Mutations in a minibinder against a Bacteroides acidifaciens DUF3826 protein

The target is a DUF3826 domain-containing protein from Bacteroides acidifaciens, possibly a single domain of it. The site is helical and mixes aromatic and aliphatic side chains with charged ones, many of them lysines.

Target sequence: MKGLRRVLTEEQIEQILDKYTVGKVAFTLKGYQAIVPNMTEEETAFVLEQLKLAREQAIDYKNMKQISAVFEIYKTKCEQYFNEHGRNWRQMFKDYVNKRNAEKKAQGKKK

The starting minibinder has 63 residues and meets the site with two helices: MSEEVLITEFLIWFLIDRVKKYGDDLTEDEKEEIKELIKDLIEEAKEEGGEGVEEAEEALKKL

Predicted starting complex, target first:
Amino acid sequence: MKGLRRVLTEEQIEQILDKYTVGKVAFTLKGYQAIVPNMTEEETAFVLEQLKLAREQAIDYKNMKQISAVFEIYKTKCEQYFNEHGRNWRQMFKDYVNKRNAEKKAQGKKK
Amino acid sequence: MSEEVLITEFLIWFLIDRVKKYGDDLTEDEKEEIKELIKDLIEEAKEEGGEGVEEAEEALKKL
């Protein structure tokens, strides 16, 4: 039934959460780099700092819901940063979505 | 598994979360464009052997 399939030590749980939060930093940053055209070193450093802060705060939580909530705070700060520093985040996001959808249509994967 | 699968999975949930965050600030056309991309990414994750995509499909239905 829904019995425990394995028992993890507290240390093993922390190691799993550490790997998960490291992945959120790395892949979220790659997401920003794909969305923001010609993302500068200064912009990259700001986003990376926010994601590292999110990871540091998320380590204190032991469930994925709380971890995701912490990261949302810093994602919101990143969006505000771009709007305050010469970008239009909503437009960049929209342009990225449209670009990806156009690329898929050009590849013929959509009938 | 592969780095590509992990990137795809993060992008799926990033997009879902942005639709929820922006809510009524999105037009219906904008929302449909984002949902179209989410759907395509879910199919890519399935082809790459992603196993957690059912939760993403359920979340997509609710958008």
């Amino acid at each position: 039934m829904k019995g425990l399939r394995r028992v993890l030590t507290e240390e093993q749980i922390e190691q799993i959460l550490d790997k998960y939060t490291v992945g959120k930093v790395a892949f979220t940053l790659k997401g920003y780099q794909a969305i923001v055209p010609n993302m500068t070193e200064e912009e990259t450093a700001f986003v990376l700092e926010q994601l590292k802060l999110a990871r540091e705060q998320a380590i204190d939580y032991k469930n994925m819901k709380q971890i995701s909530a912490v990261f949302e705070i810093y994602k919101t700060k990143c969006e505000q940063y771009f709007n305050e520093h010469g970008r239009n985040w909503r437009q960049m996001f929209k342009d990225y979505v449209n670009k990806r959808n156009a690329e898929k249509k050009a590849q013929g994967k959509k009938k | 598994m592969s780095e590509e699968v992990l990137i795809t999975e993060f992008l799926i949930w990033f997009l879902i979360d942005r639709v929820k965050k922006y809510g009524d600030d999105l037009t219906e056309d904008e929302k449909e464009e984002i949902k179209e991309l989410i759907k395509d990414l879910i199919e890519e994750a399935k082809e790459e052997g992603g196993e957690g995509v059912e939760e993403a499909e359920e979340a997509l239905k609710k958008l």

Every structure and binding outcome here is computed, and none has been measured. Each variant is made from the best design so far, called the incumbent, and compared with it. Mutations are always in the binder.

The first variant combines L11F and Y22F in helix 1 with E30F in helix 2. L11 grazes target Y96 and R100, Y22 hydrogen-bonds to target E79 and W89 while resting against R90 and F93, and E30 pairs with target K94. If these mutations go ahead, the incumbent is predicted to remain by far the better binder. The variant has no reliable pose. Phenylalanine can supply neither the hydrogen bonds nor the salt bridge, which may contribute.

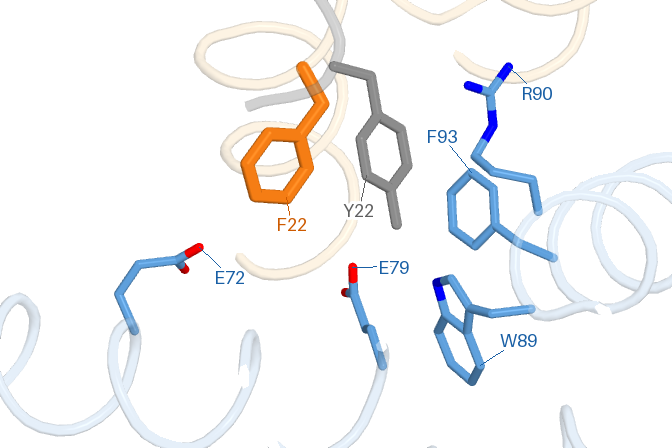
Y22F laid onto the earlier pose near target E79, W89, R90 and F93, with the old side chain gray, the new one orange and target residues blue. The close-ups each come from a single predicted structure, whose polar contacts are dashed; the text follows the consensus of the predictions, so the two can differ.

D17N neutralizes a helix 1 aspartate that only brushes target K75. Predicted binding strength seems about level with the incumbent's, and the mutation is not kept. N17 is just within reach of target E72, so neither side chain appears to contribute much.

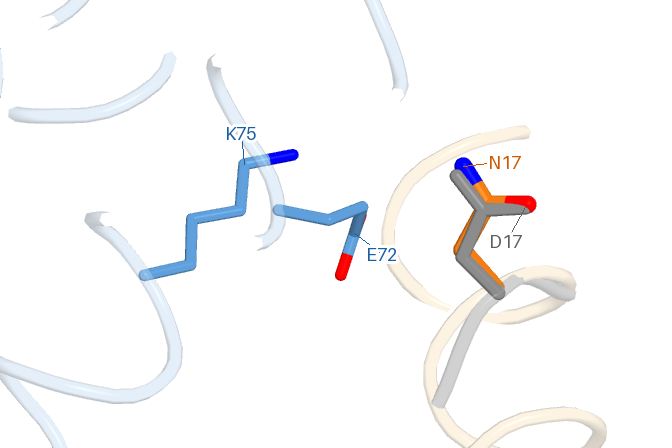
D17N beside target E72 and K75.

Y22V puts a small branched residue in place of the tyrosine that contacts target E79, W89, R90 and F93. Modelled binding drops sharply, and the binder cannot be placed with confidence. Valine lacks both ring and hydroxyl and is less suited to a helix, any of which could matter.

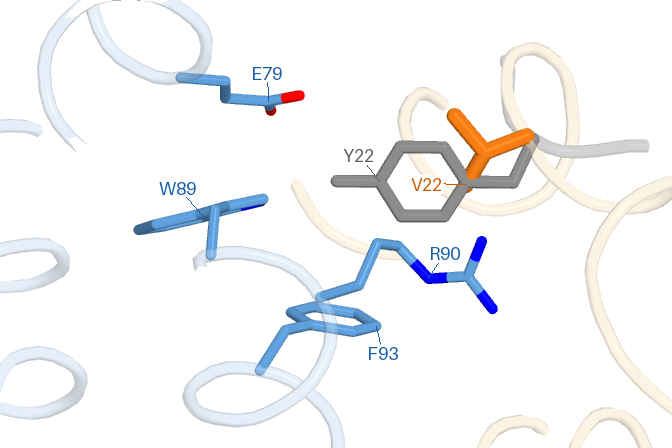
Y22V laid onto the earlier pose, with target E79, W89, R90 and F93.

R18H and D25E come together in helix 1. R18 forms salt bridges with target E72 and E79 and lies against F93, while D25 skims target R90. With both mutations made, the incumbent is expected to be much the better binder. No dependable pose emerges. Histidine is mostly neutral and would probably give up the salt bridges, but its effect cannot be separated from that of D25E.

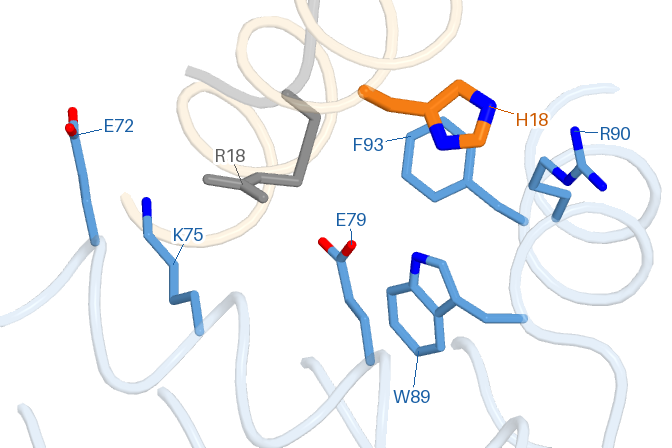
R18H among target E72, K75, E79, W89, R90 and F93.

L11M alters the leucine that scarcely reaches target Y96 and R100. Predicted binding strength is higher than the incumbent's, and this variant replaces it. M11 settles against target G31 and Y96, suggesting that a flexible, unbranched chain fits the gap better. Elsewhere, binder R18 gains contact with target K75 and binder Y22 lies against target E79, while binder K21 loses a hydrogen bond to target T76.

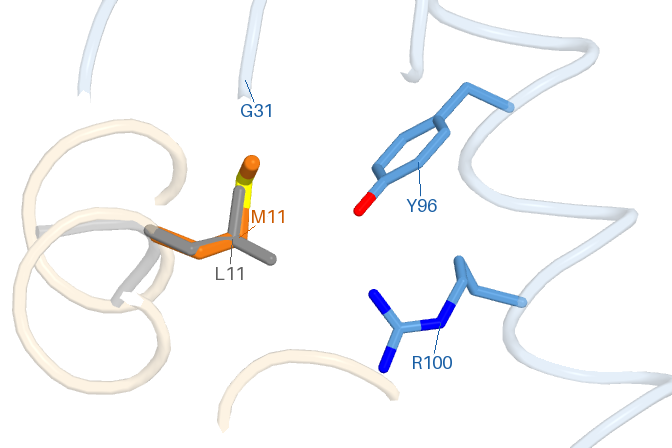
L11M with target G31, Y96 and R100.

L15W and D25Y introduce two aromatic residues. L15 rests on target F93, and D25 now has a backbone hydrogen bond with target R90. Given this pair, computed binding falls steeply. Without a credible pose the cause is uncertain, though tryptophan may be too large for the space beside F93.

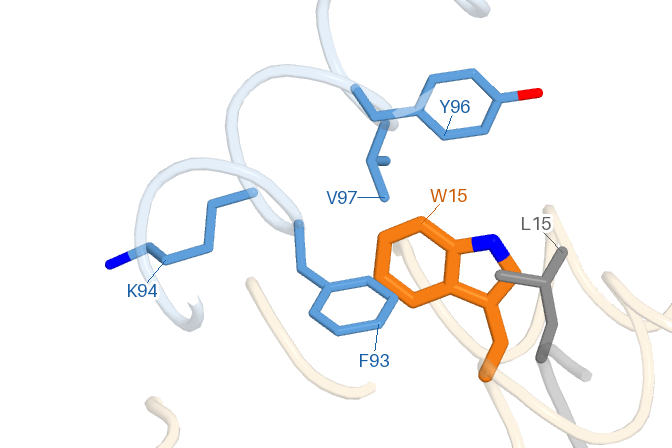
L15W near target F93, K94, Y96 and V97.

K20R exchanges one positive residue for another at a helix 1 position with no consistent target contact. The variant is predicted to roughly match the incumbent, which stays. R20 likewise finds no lasting partner, probably because the position lies outside the interface. The salt bridge from binder E30 to target K94 disappears at no evident cost.

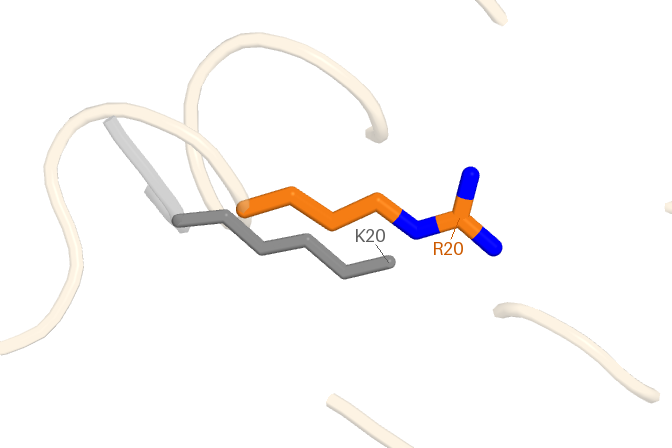
K20R, with no target residue near enough to draw.

The next variant carries L6M, R18H and D40S. L6 touches target F27, and D40, in helix 2, touches target K104. R18 bridges to target E72 and E79 and contacts F93 and the like-charged K75. Predicted binding strength exceeds the incumbent's, and all three mutations are carried forward. M6 and S40 keep the same partners, while H18 nestles against target W89 and F93. Binder K21 now pairs with target E79 and regains T76, although binder Y22 loses its hydrogen bond to W89 and its contact with F93. Binder D17 loses a salt bridge with target K75 and sits near the like-charged E72. Relief of repulsion at K75 may help, but R18H fared badly alongside D25E, so its value may depend on the surrounding sequence.

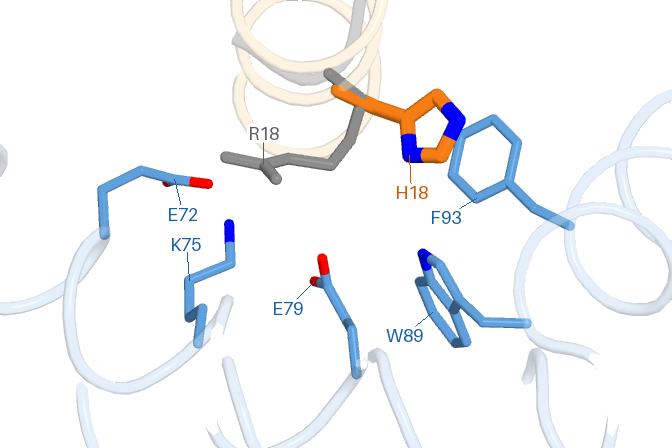
R18H with target E72, K75, E79, W89 and F93.

M11N, F14K and L37Y change three hydrophobic residues. M11 contacts target Y96, F14 sits among target G31, Y32, I35, K75, W89 and F93, and L37 lies on target V97 and R100 with a backbone hydrogen bond to N101. Modelled binding drops greatly, leaving no trustworthy pose. A charge in the largely nonpolar pocket around position 14 is a plausible cause, although the other mutations may share the blame.

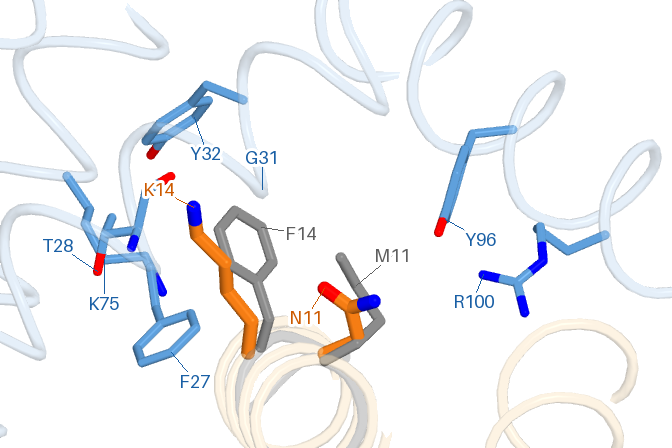
F14K and M11N laid onto the earlier pose, near target G31, Y32, K75 and Y96.

L37K alone changes the helix 2 leucine that covers target V97 and R100. If it goes ahead, the incumbent is predicted to be the better binder by a wide margin. The binder adopts a different pose, with K37 against target M64. Lysine probably suits neither the nonpolar V97 nor the positive R100.

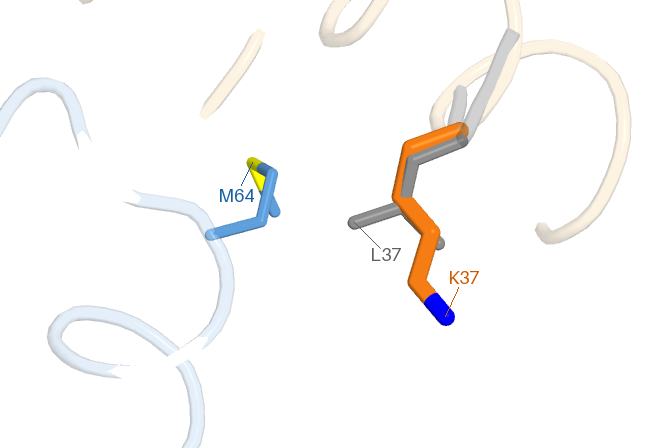
L37K beside target M64, with the old binder laid onto the new pose.

I7E and E33S alter one residue in each helix. I7 leans on target F27, while E33 has a salt bridge with target K94 and a backbone hydrogen bond with N101. Computed binding strength is higher, making this variant the incumbent. E7 retains F27 and adds a salt bridge to target K30, and S33 keeps only the backbone bond. Glutamate may suit position 7 because its methylenes can touch the ring while its charge reaches the lysine, though neither mutation is tested alone.

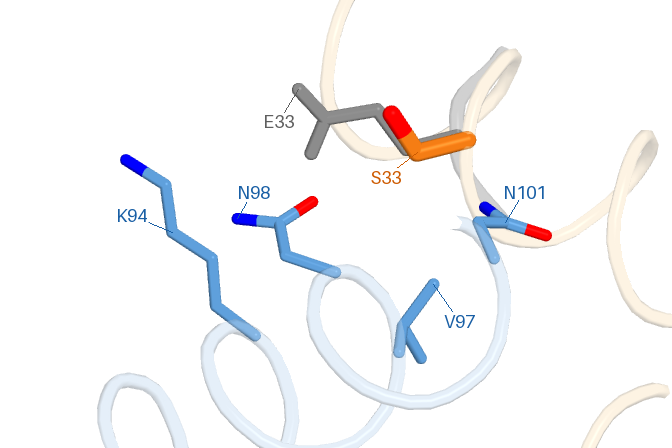
E33S with target K94, V97, N98 and N101.

M11F and S33Y place rings where methionine meets target Y96 and serine has its backbone bond with target N101. Given both, predicted binding drops markedly. F11 still touches Y96, and Y33 lies against N101 without the hydrogen bond. Binder F14 loses target K75 and F93, and binder E36 loses N101, suggesting that the added bulk disturbs the seating of both helices.

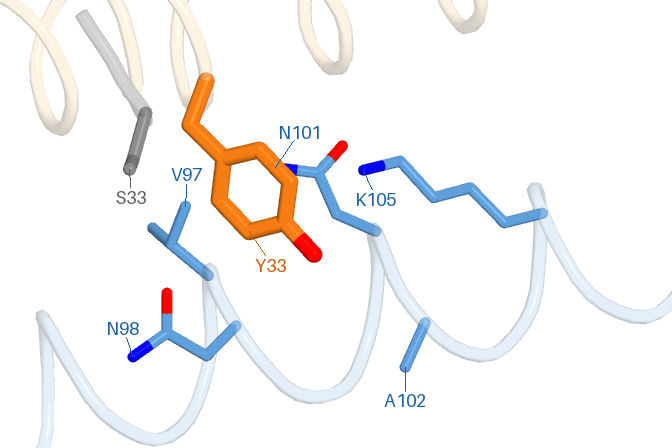
S33Y near target V97, N98, N101, A102 and K105.

K21Y replaces a lysine that now bridges to target E72 and E79 and hydrogen-bonds to T76. The incumbent is expected to bind far better than this variant. Y21 merely brushes T76. Binder H18 also loses target W89 and binder Y22 no longer rests against E79, although binder D17 regains its salt bridge with target K75. This acidic patch appears to need the positive charge at position 21.

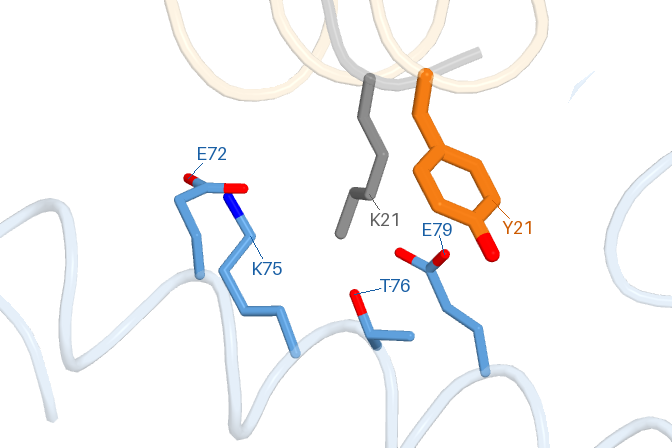
K21Y facing target E72, K75, T76 and E79.

F10W, L15I and H18K all fall in helix 1. F10 spans target K24, F27 and T28, L15 touches target F93, and H18 touches W89 and F93. Predicted binding strength is far below the incumbent's. W10 keeps only F27, I15 retains F93, and K18 trades W89 for salt bridges with target E72 and E79. Among other shifts, binder F14 loses target G31 and F93. The new charge pairs apparently cannot offset a poorer fit of the aromatic residues.

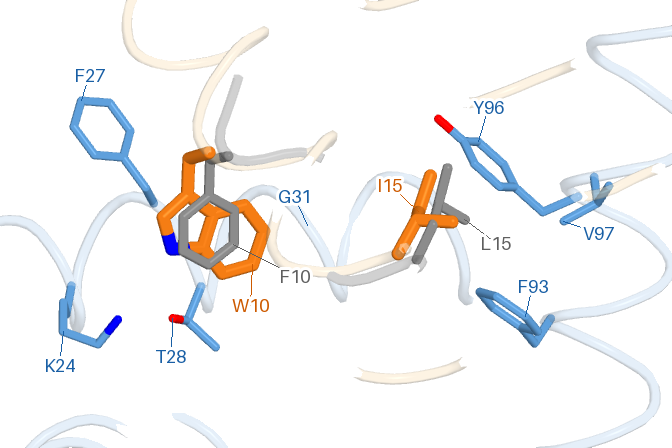
F10W and L15I with target K24, F27, T28 and F93.

F10K, F14L and L15I change the ring beside target K24, F27 and T28, the ring in the pocket lined by Y32, I35 and W89, and the leucine on F93. Modelled binding drops. K10 still touches F27 but lies near the positive K24, L14 reaches only target G31 and K75, and I15 keeps F93. Charge repulsion and an underfilled pocket are both likely contributors.

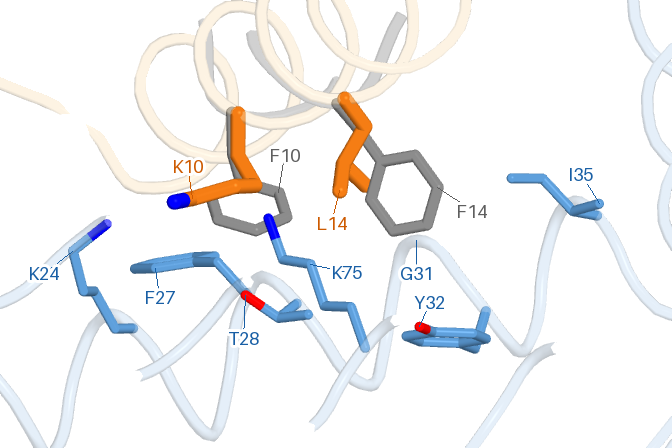
F14L and F10K with target K24, F27, G31, Y32, I35 and K75.

M11F now appears alone, at the methionine against target Y96. If it goes ahead, the incumbent is predicted to stay the better binder. F11 keeps the same partner, so the contacts do not explain the loss, though a rigid ring may fit less well than methionine. The larger drop when S33Y accompanies it suggests that the tyrosine adds its own penalty.

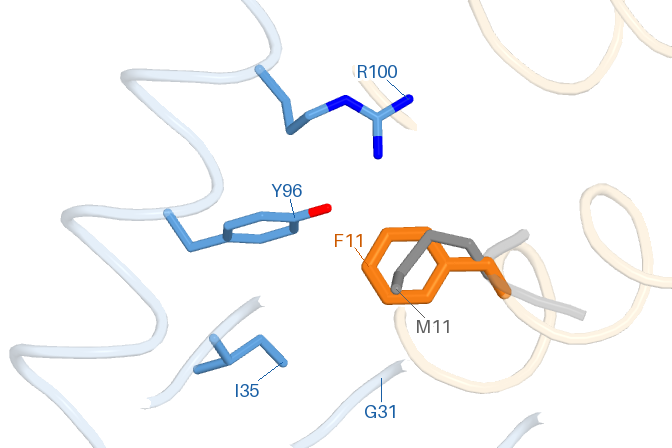
M11F among target G31, I35, Y96 and R100.

Another variant joins E3Q, F10G and D25E. E3 touches target F27 and pairs with K30, F10 covers target K24, F27 and T28, and D25 has a backbone bond with target R90. Computed binding strength is lower than the incumbent's. Q3 and G10 make only glancing contacts, with K30 and F27 respectively, while E25 keeps the backbone bond and adds a salt bridge to R90. The losses around F27, perhaps with glycine's weakening of the helix, seem to outweigh that gain.

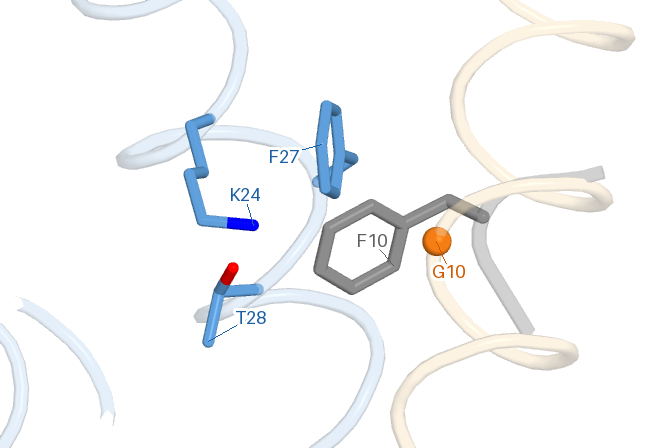
F10G opposite target K24, F27 and T28.

D17R reverses a negative charge near target E72, and I34W enlarges a helix 2 residue resting on target F93 and V97. Given the two, predicted binding falls heavily. R17 forms a salt bridge with E72, W34 keeps both partners, and binder H18 gains hydrogen bonds to target K75 and W89. However, binder K21 loses its bridge to E72, and binder F14 and Y22 no longer lie against target G31 and E79, respectively. Arginine may simply compete with K21 while tryptophan crowds the interface, but the contacts leave the cause unsettled.

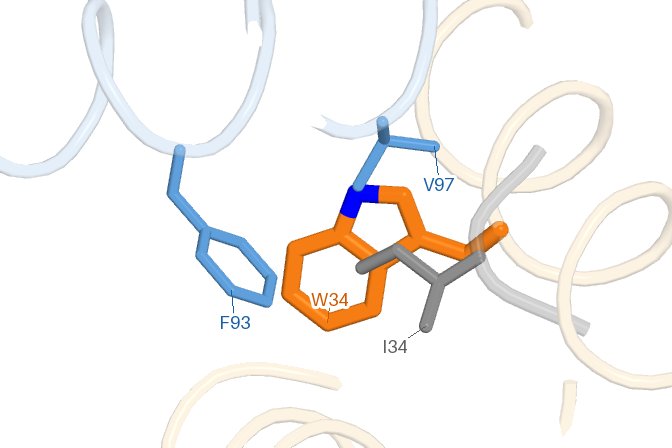
I34W against target F93 and V97.

The best design overall carries L6M, I7E, L11M, R18H, E33S and D40S. It has a confidently modelled interface and is predicted to bind far better than the starting design.

Final sequence: MSEEVMETEFMIWFLIDHVKKYGDDLTEDEKESIKELIKSLIEEAKEEGGEGVEEAEEALKKL

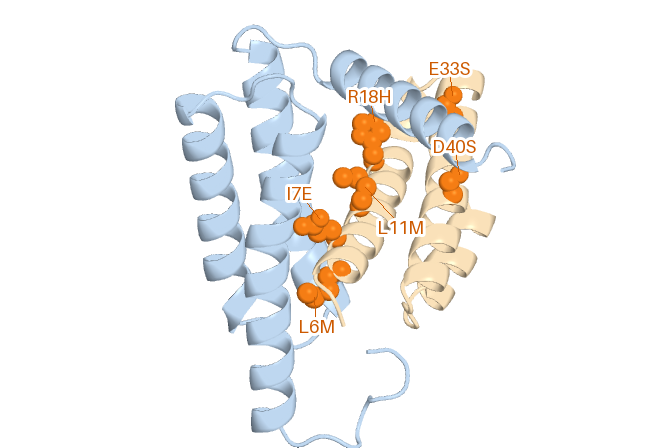
The final complex, with the target pale blue, the binder pale orange and side chains that differ from the start as orange spheres.

The predictions favor a binder with a closely fitted hydrophobic center. On helix 1, this means phenylalanine at 10 against target F27, phenylalanine at 14 in the pocket lined by Y32, I35, W89 and F93, flexible methionine at 11 beside Y96, and leucine at 15 on F93. On helix 2, aliphatic residues at 34 and 37 cover target F93, V97 and R100. Single mutations support the choices at 11 and 37, whereas the others rest on combined changes.

Around that center, the predictions favor lysine at 21 for target E72 and E79, tyrosine at 22 for E79 and W89, and acidic residues at 3 and 7 for K30. Histidine at 18 and serines at 33 and 40 suit the best design, though their separate contributions are unknown. The changes to avoid are positive charges at the hydrophobic positions, loss of the rings at 10, 14 or 22, and bulky aromatics at 11, 21 and probably 15, 33 and 34. An added salt bridge is not expected to improve binding when it comes with poorer packing at the center.